A binder for this site on a bacterial DUF951 domain-containing protein had to reconcile two kinds of chemistry. The site consisted largely of β-strands, where hydrophobic methionine and leucine side chains lay among arginines and aspartates, so nonpolar surface and both signs of charge were present within a small area. The starting binder was a nanobody (VHH). All structures and changes in binding described here came from a computational model, and none was measured.

Target sequence: MPGTSFKVGDRITLKKPHPCGGRDWEVYRIGADIGMKCLQCSRRMMLTRRDAERKKISIINSVEVSDRSDSG

Starting nanobody sequence: QVQLVESGGGLVQTGGSLRLSCAASGRTSSLVTMGWFRQAPGKEREFVSSILLSLGDTFYANSVKGRFTISRDNAKNTVYLQMNSLKAEDTAVYYCAAASYYLEGMEGEEDYKYWGQGTQVTVSS

Computed backbone of the complex, before any changes:
Amino acid sequence: MPGTSFKVGDRITLKKPHPCGGRDWEVYRIGADIGMKCLQCSRRMMLTRRDAERKKISIINSVEVSDRSDSG
Amino acid sequence: QVQLVESGGGLVQTGGSLRLSCAASGRTSSLVTMGWFRQAPGKEREFVSSILLSLGDTFYANSVKGRFTISRDNAKNTVYLQMNSLKAEDTAVYYCAAASYYLEGMEGEEDYKYWGQGTQVTVSS
């Protein structure tokens, strides 16, 4: 596995902005592909897991927000 | 890369049915969305239907809802378009299209990177 595990509720910043101008996404679905919802316009996107990992700048796990633990 | 090959086109009478197939080959694990467009003589290529390969969610142009059904067989890397209750205005070249992502509302031909050569569907009255 690559070094990042995606979970529903994670927030991901991608290298290239969404057409609406936003770069921040919330994971809403995990499977063979990663489903993400743009935090600015609510439009949904899906990428393969590999592409999601390759294109992300950062990820904030939803558990980290509540208890300051690293996601792992 | 990815190659797409359509089949199943032909001549059919109004009210009839046809089933189109699109087989994908190459780096198919990179694909997220596959779908169908069509182009009638003298008109722009228009969106018909699409499917998310992993989840199975389907999308349809309003003009074909209730008459056309898209489906997939991921083991064969193939999508199908079952076309029922065909009308003269369904006459067109049908193109298979694919992309390595999904974005809600992607119905423009610029949203899809990979294309087949097209298969002719002719509906006679």
């Amino acid at each position: 596995m690559p070094g990042t595990s995606f979970k529903v509720g994670d927030r991901i910043t991608l290298k290239k902005p969404h057409p609406c101008g936003g770069r921040d996404w919330e994971v809403y679905r995990i499977g063979a592909d990663i489903g993400m919802k743009c935090l600015q316009c609510s439009r949904r996107m899906m990428l393969t897991r590999r592409d999601a990992e390759r294109k992300k700048i950062s990820i904030i796990n939803s558990v980290e927000v509540s208890d300051r633990s690293d996601s792992g | 890369q990815v190659q797409l090959v359509e089949s199943g086109g032909g001549l059919v009478q109004t009210g009839g049915s046809l089933r189109l197939s699109c087989a994908a080959s190459g780096r198919t694990s990179s694909l997220v969305t596959m779908g169908w467009f069509r182009q009638a003589p003298g008109k722009e290529r228009e969106f018909v239907s699409s499917i998310l390969l992993s989840l199975g969610d389907t999308f349809y142009a309003n003009s074909v809802k209730g008459r056309f059904t898209i489906s997939r067989d991921n083991a064969k890397n193939t999508v199908y378009l079952q076309m029922n209750s065909l009308k003269a205005e369904d006459t067109a070249v049908y193109y298979c299209a694919a992309a390595s992502y999904y974005l809600e509302g992607m119905e423009g031909e610029e949203d899809y990177k990979y294309w087949g050569q097209g298969t002719q569907v002719t509906v006679s009255s």

Residues were numbered sequentially along each chain, not by an antibody scheme. In the starting model, binder Y102 in CDR3 lay against target M45 and M46, and binder Y102 and E104 hydrogen bonded backbone to backbone with target M46 and R44, respectively. Binder L103 contacted target H18, P19 and R43. In CDR2, L55 rested on target R29 and M46, and S54 hydrogen bonded to target D33, which V32 of CDR1 also touched. Mutations were made in the nanobody, and each design was compared with the reference, the best design up to that point.

V32A+L52D+S100L decreased predicted affinity sharply. The model could no longer place the nanobody reliably, so the new contacts were unknown. In the reference, binder V32 had contacted target D33, while L52 in CDR2 and S100 in CDR3 had only grazed target M46 and D51, respectively. A carboxylate beside the methionine may have been costly, but the effects of the three mutations could not be separated.

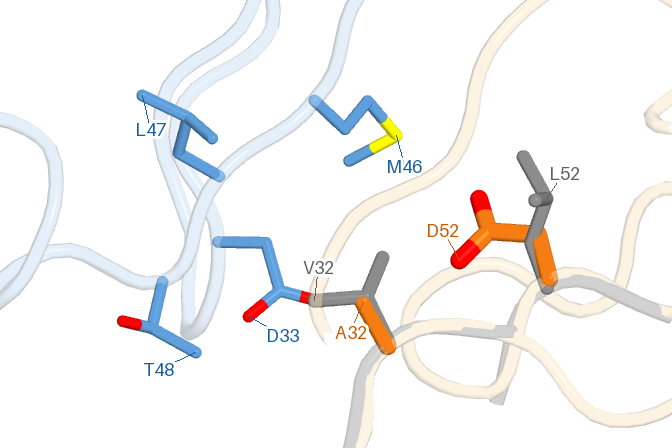
V32A and L52D are laid onto the reference pose near target D33, M46, L47 and T48, with old side chains in gray, new ones in orange and target residues in blue. Only one of the repeated predictions is pictured each time, with dashes for its possible hydrogen bonds; only those that persist from model to model count as bonds in the text.

Y102L+E104D underperformed in silico by a wide margin and yielded no dependable binding mode. Both positions had hydrogen bonded to the target strand running from R44 to M46. The mutations left the backbone groups available but removed the aromatic ring from target M45 and M46 and shortened the acidic side chain beside target R44. The backbone pairing may therefore have needed support from at least one of these side chains.

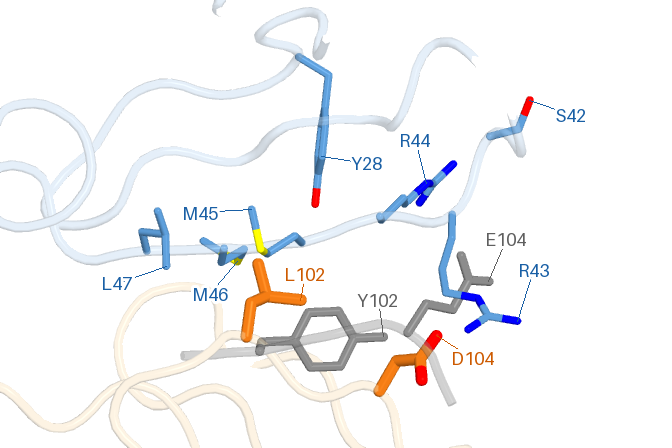
Y102L and E104D are laid onto the reference pose beside target R43, R44, M45 and M46.

L52R alone was computed to be strongly unfavorable, again leaving the complex without a credible pose. Binder L52 had made only slight contact with target M46, yet its identity mattered. A long cationic side chain was probably ill suited to a place near that methionine and target R29. Together with the design containing L52D, this suggested that the position tolerated charge poorly.

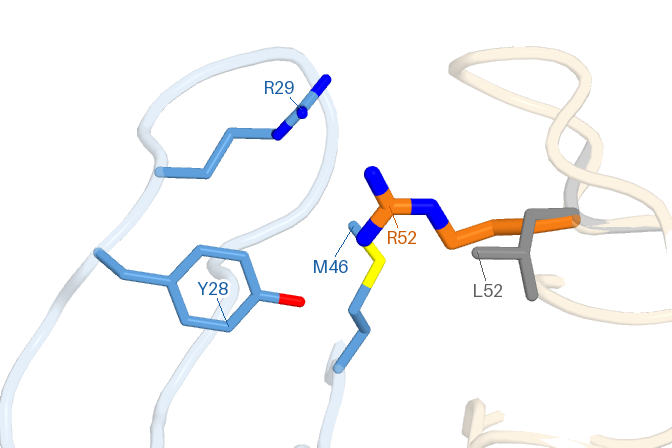
L52R is laid onto the reference pose near target Y28, R29 and M46.

S29T+L55Q+Y101S was predicted to diminish binding greatly, and no reliable complex emerged. Binder S29 in CDR1 had been at the fringe of target T48, and Y101 in CDR3 at the fringe of target M46 and L47. Binder L55 had been more firmly engaged with target R29 and M46. Replacing it with a polar amide was a plausible cause, although the loss of the Y101 ring could also have contributed.

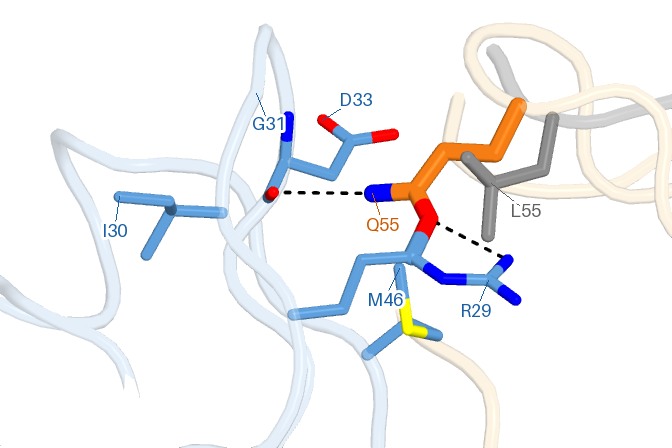
L55Q is shown with target R29, D33 and M46.

S100D left predicted affinity essentially unchanged, and the reference was retained. The serine had only skimmed target D51, and the aspartate brought a like charge near that residue. Any repulsion appeared to be small, perhaps because this edge of the interface was open to solvent.

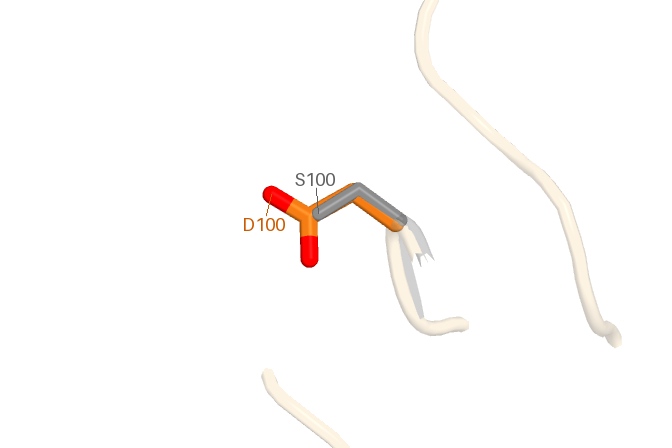
S100D is shown without target residues, as none lay close enough to be drawn.

Y102L on its own produced a large decrease in predicted affinity, with no well-defined pose. The tyrosine had covered target M45 and M46 while its backbone paired with M46, and its replacement was sufficient for the loss without E104D. Leucine was hydrophobic but smaller and branched, which suggested that the methionines called for a broad, flat ring. Such rings commonly associate well with the polarizable sulfur of methionine.

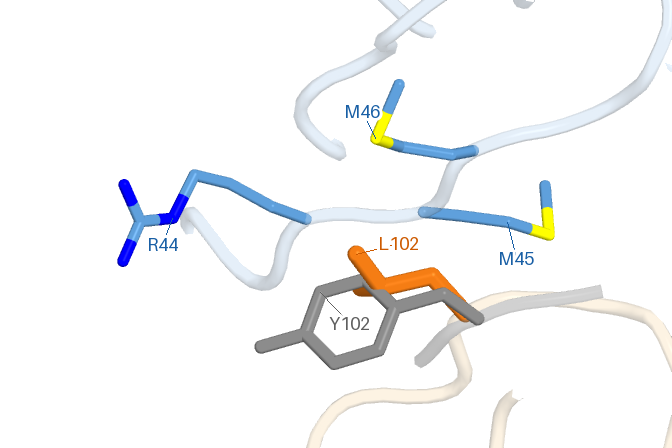
Y102L is shown with target R44, M45 and M46.

Y102W outperformed the reference in silico. The tryptophan preserved the backbone hydrogen bond to target M46 and the contacts with M45 and M46, and it also reached target R44. Elsewhere, binder V32 gained contact with target L47. The larger indole presumably covered more of the strand, consistent with the trend from leucine through tyrosine to tryptophan. This design became the reference.

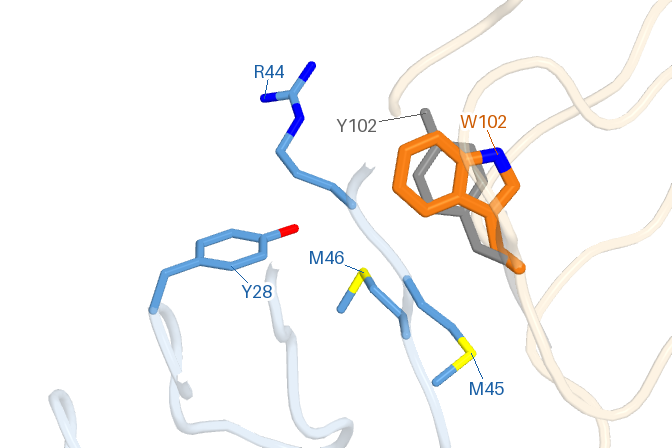
Y102W is shown with target Y28, R44, M45 and M46.

V32I+W102Y was computed to be unfavorable. Binder V32 had lain against target M46 and L47, and isoleucine extended the contact to target D33 and T48. The restored tyrosine, however, no longer reached target R44. Since tyrosine had already scored below tryptophan, the reversion was the likely cause, and the wider CDR1 contact did not make up for it.

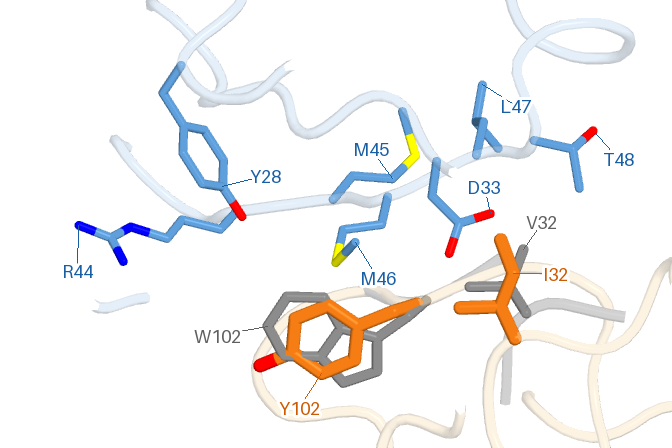
W102Y and V32I are shown with target D33, R44, M45, M46, L47 and T48.

S30L+V32M performed on a par with the reference in silico and was not carried forward. In CDR1, S30 had lightly brushed target T48, whereas leucine found no persistent partner. Methionine at binder position 32 added target D33 and T48 to the existing contacts with M46 and L47. As with isoleucine, touching more of the target from this position came with no net gain.

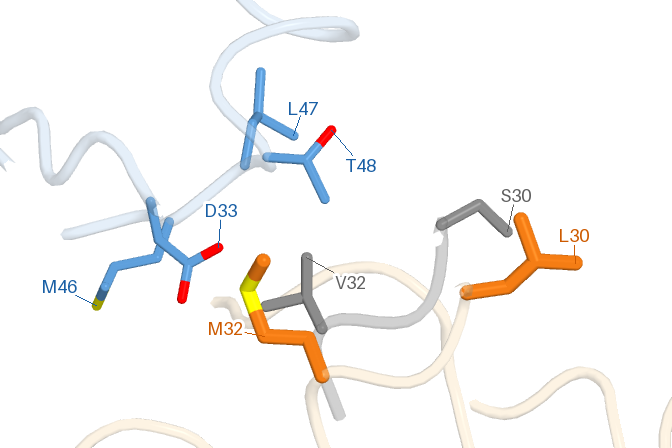
V32M and S30L are shown with target D33, M46, L47 and T48.

S100T was computed to be about neutral, so the reference stood. Binder S100 had been in marginal contact with target L47, T48 and D51, and threonine remained so with D51 only. The similar results for serine, aspartate and threonine indicated that this position contributed little when it held a small polar side chain.

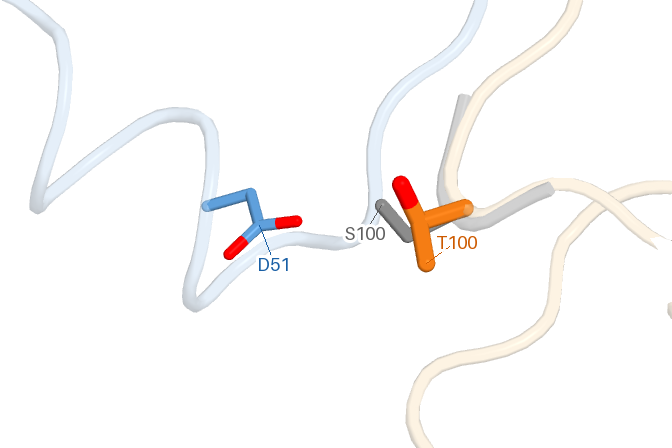
S100T is shown with target D51.

S54R+D57E increased predicted affinity. In CDR2, the hydrogen bond from S54 to target D33 gave way to an arginine that lay along the aspartate and formed a salt bridge with it. Binder D57 had lacked a lasting contact, but glutamate, longer by one methylene, formed a salt bridge with target R44. Both mutations paired opposite charges, and their individual contributions were not resolved. They joined Y102W in the new reference.

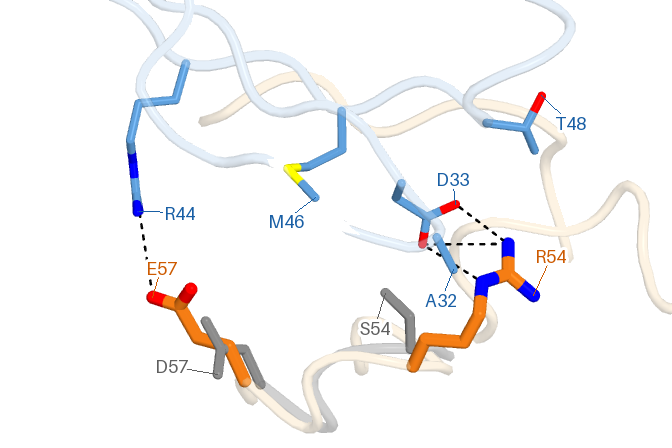
S54R and D57E are shown with target A32, D33, R44, M46 and T48.

L55E+W102Y was predicted to diminish binding severely, and the model did not settle on a trustworthy pose. The reversion removed the indole that had spanned target R44, M45 and M46, while the glutamate replaced a leucine in contact with target R29 and M46. Tyrosine had supported a defined complex in earlier designs, so L55E probably added to the loss, perhaps by further weakening the nonpolar cover of target M46.

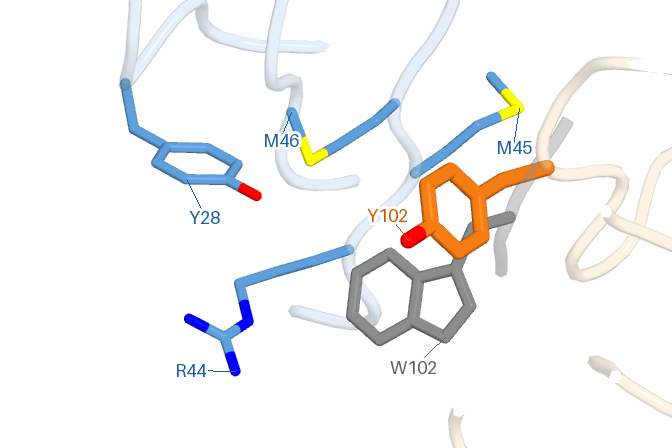
W102Y is shown with target Y28, R44, M45 and M46.

L52M+L103E+G105R was predicted to boost binding. Methionine at binder position 52 made full contact with target M46, which leucine had only grazed, and it did so without introducing charge. Binder L103 had rested against target P19 and R43, whereas glutamate hydrogen bonded to target H18 and formed a salt bridge with R43. In CDR3, G105 had made no consistent contact, and arginine placed a like charge near target R43. Binder V32 also lost its contacts with target M46 and L47, and binder R54 kept its salt bridge but no longer lay along target D33. The new interactions at positions 52 and 103 may have outweighed these costs, although no mutation could be credited individually. All three were carried into the reference.

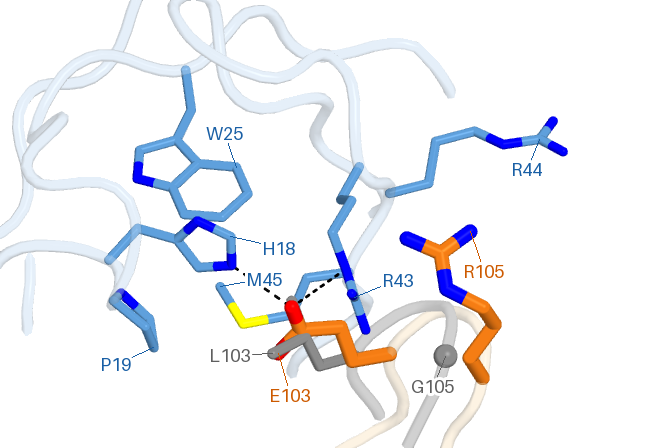
L103E and G105R are shown with target H18, P19, R43, R44 and M45.

E103Y underperformed the reference in silico. The tyrosine contacted target M45 but gave up the hydrogen bond to target H18 and the salt bridge with target R43. An aromatic ring, useful at the neighboring binder position 102, appeared less suitable than glutamate in this more polar part of the site.

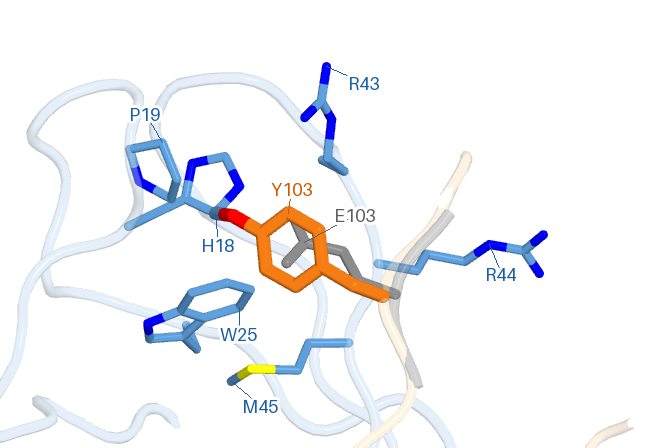
E103Y is shown with target H18, P19, R43 and M45.

E103D was computed to be highly unfavorable. The aspartate nevertheless retained both the hydrogen bond to target H18 and the salt bridge with target R43, so the contacts did not explain the result. The shorter side chain may have reached its partners only by straining the loop. Because aspartate fared worse than tyrosine, negative charge alone could not account for the preference for glutamate.

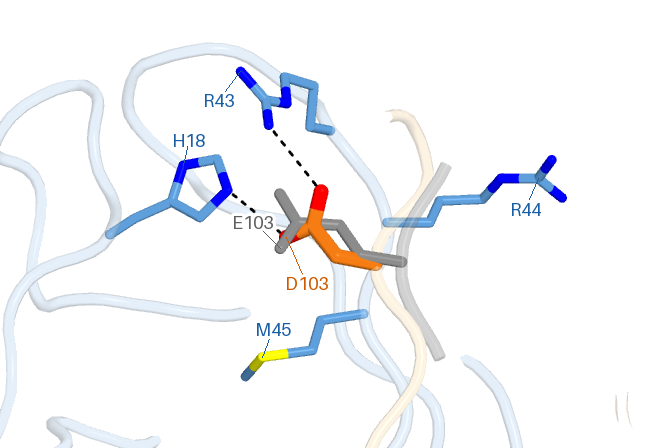
E103D is shown with target H18, R43, R44 and M45.

L55E+E104D decreased predicted affinity. Glutamate at binder position 55 kept the contacts with target R29 and M46 and gained a salt bridge with R29, but it also approached the like charge of target D33. Aspartate at binder position 104 maintained the backbone pairing with target R44, yet lost the salt bridge to that residue and a backbone hydrogen bond to target R43. Either mutation could have been responsible, and neither was kept.

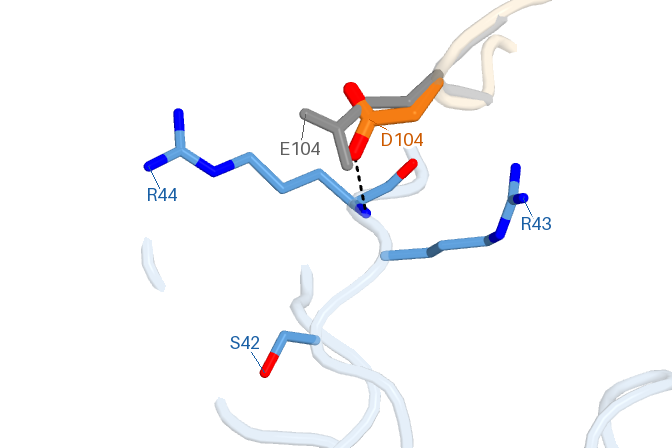
E104D is shown with target S42, R43 and R44.

The best design overall therefore carried L52M+S54R+D57E+Y102W+L103E+G105R. It far outperformed the starting nanobody in silico, although confidence in its modelled interface was only moderate. The salt bridge between binder E57 and target R44 was not among its final contacts.

Final nanobody sequence: QVQLVESGGGLVQTGGSLRLSCAASGRTSSLVTMGWFRQAPGKEREFVSSIMLRLGETFYANSVKGRFTISRDNAKNTVYLQMNSLKAEDTAVYYCAAASYWEERMEGEEDYKYWGQGTQVTVSS

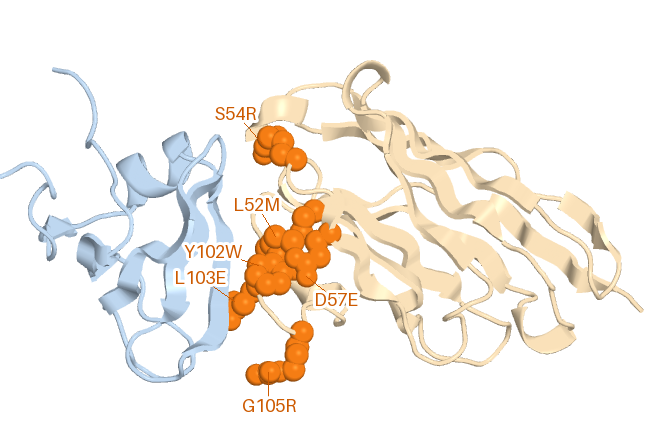
The final complex is shown with the target in pale blue, the binder in pale orange and the side chains that differ from the start as orange spheres.

Overall, the predictions favored a binder whose CDR3 paired with the target backbone at R44 and M46 and whose nonpolar side chains covered target M45 and M46. Binder position 102 needed a large aromatic ring, with tryptophan preferred to tyrosine and leucine strongly disfavored. Methionine or leucine at position 52 and leucine at position 55 completed the cover of target M46. Around this core, the favored design matched the target's charges with long side chains: binder R54 at target D33, E103 at target H18 and R43, and E104 at target R44. Modest changes at binder positions 30, 32 and 100 offered no predicted gain, and R105 had no demonstrated benefit of its own. The predictions argued against arginine at position 52 and against aspartate or tyrosine at position 103. On weaker evidence from combined mutations, they also argued against aspartate at positions 52 and 104 and against polar or acidic side chains at position 55.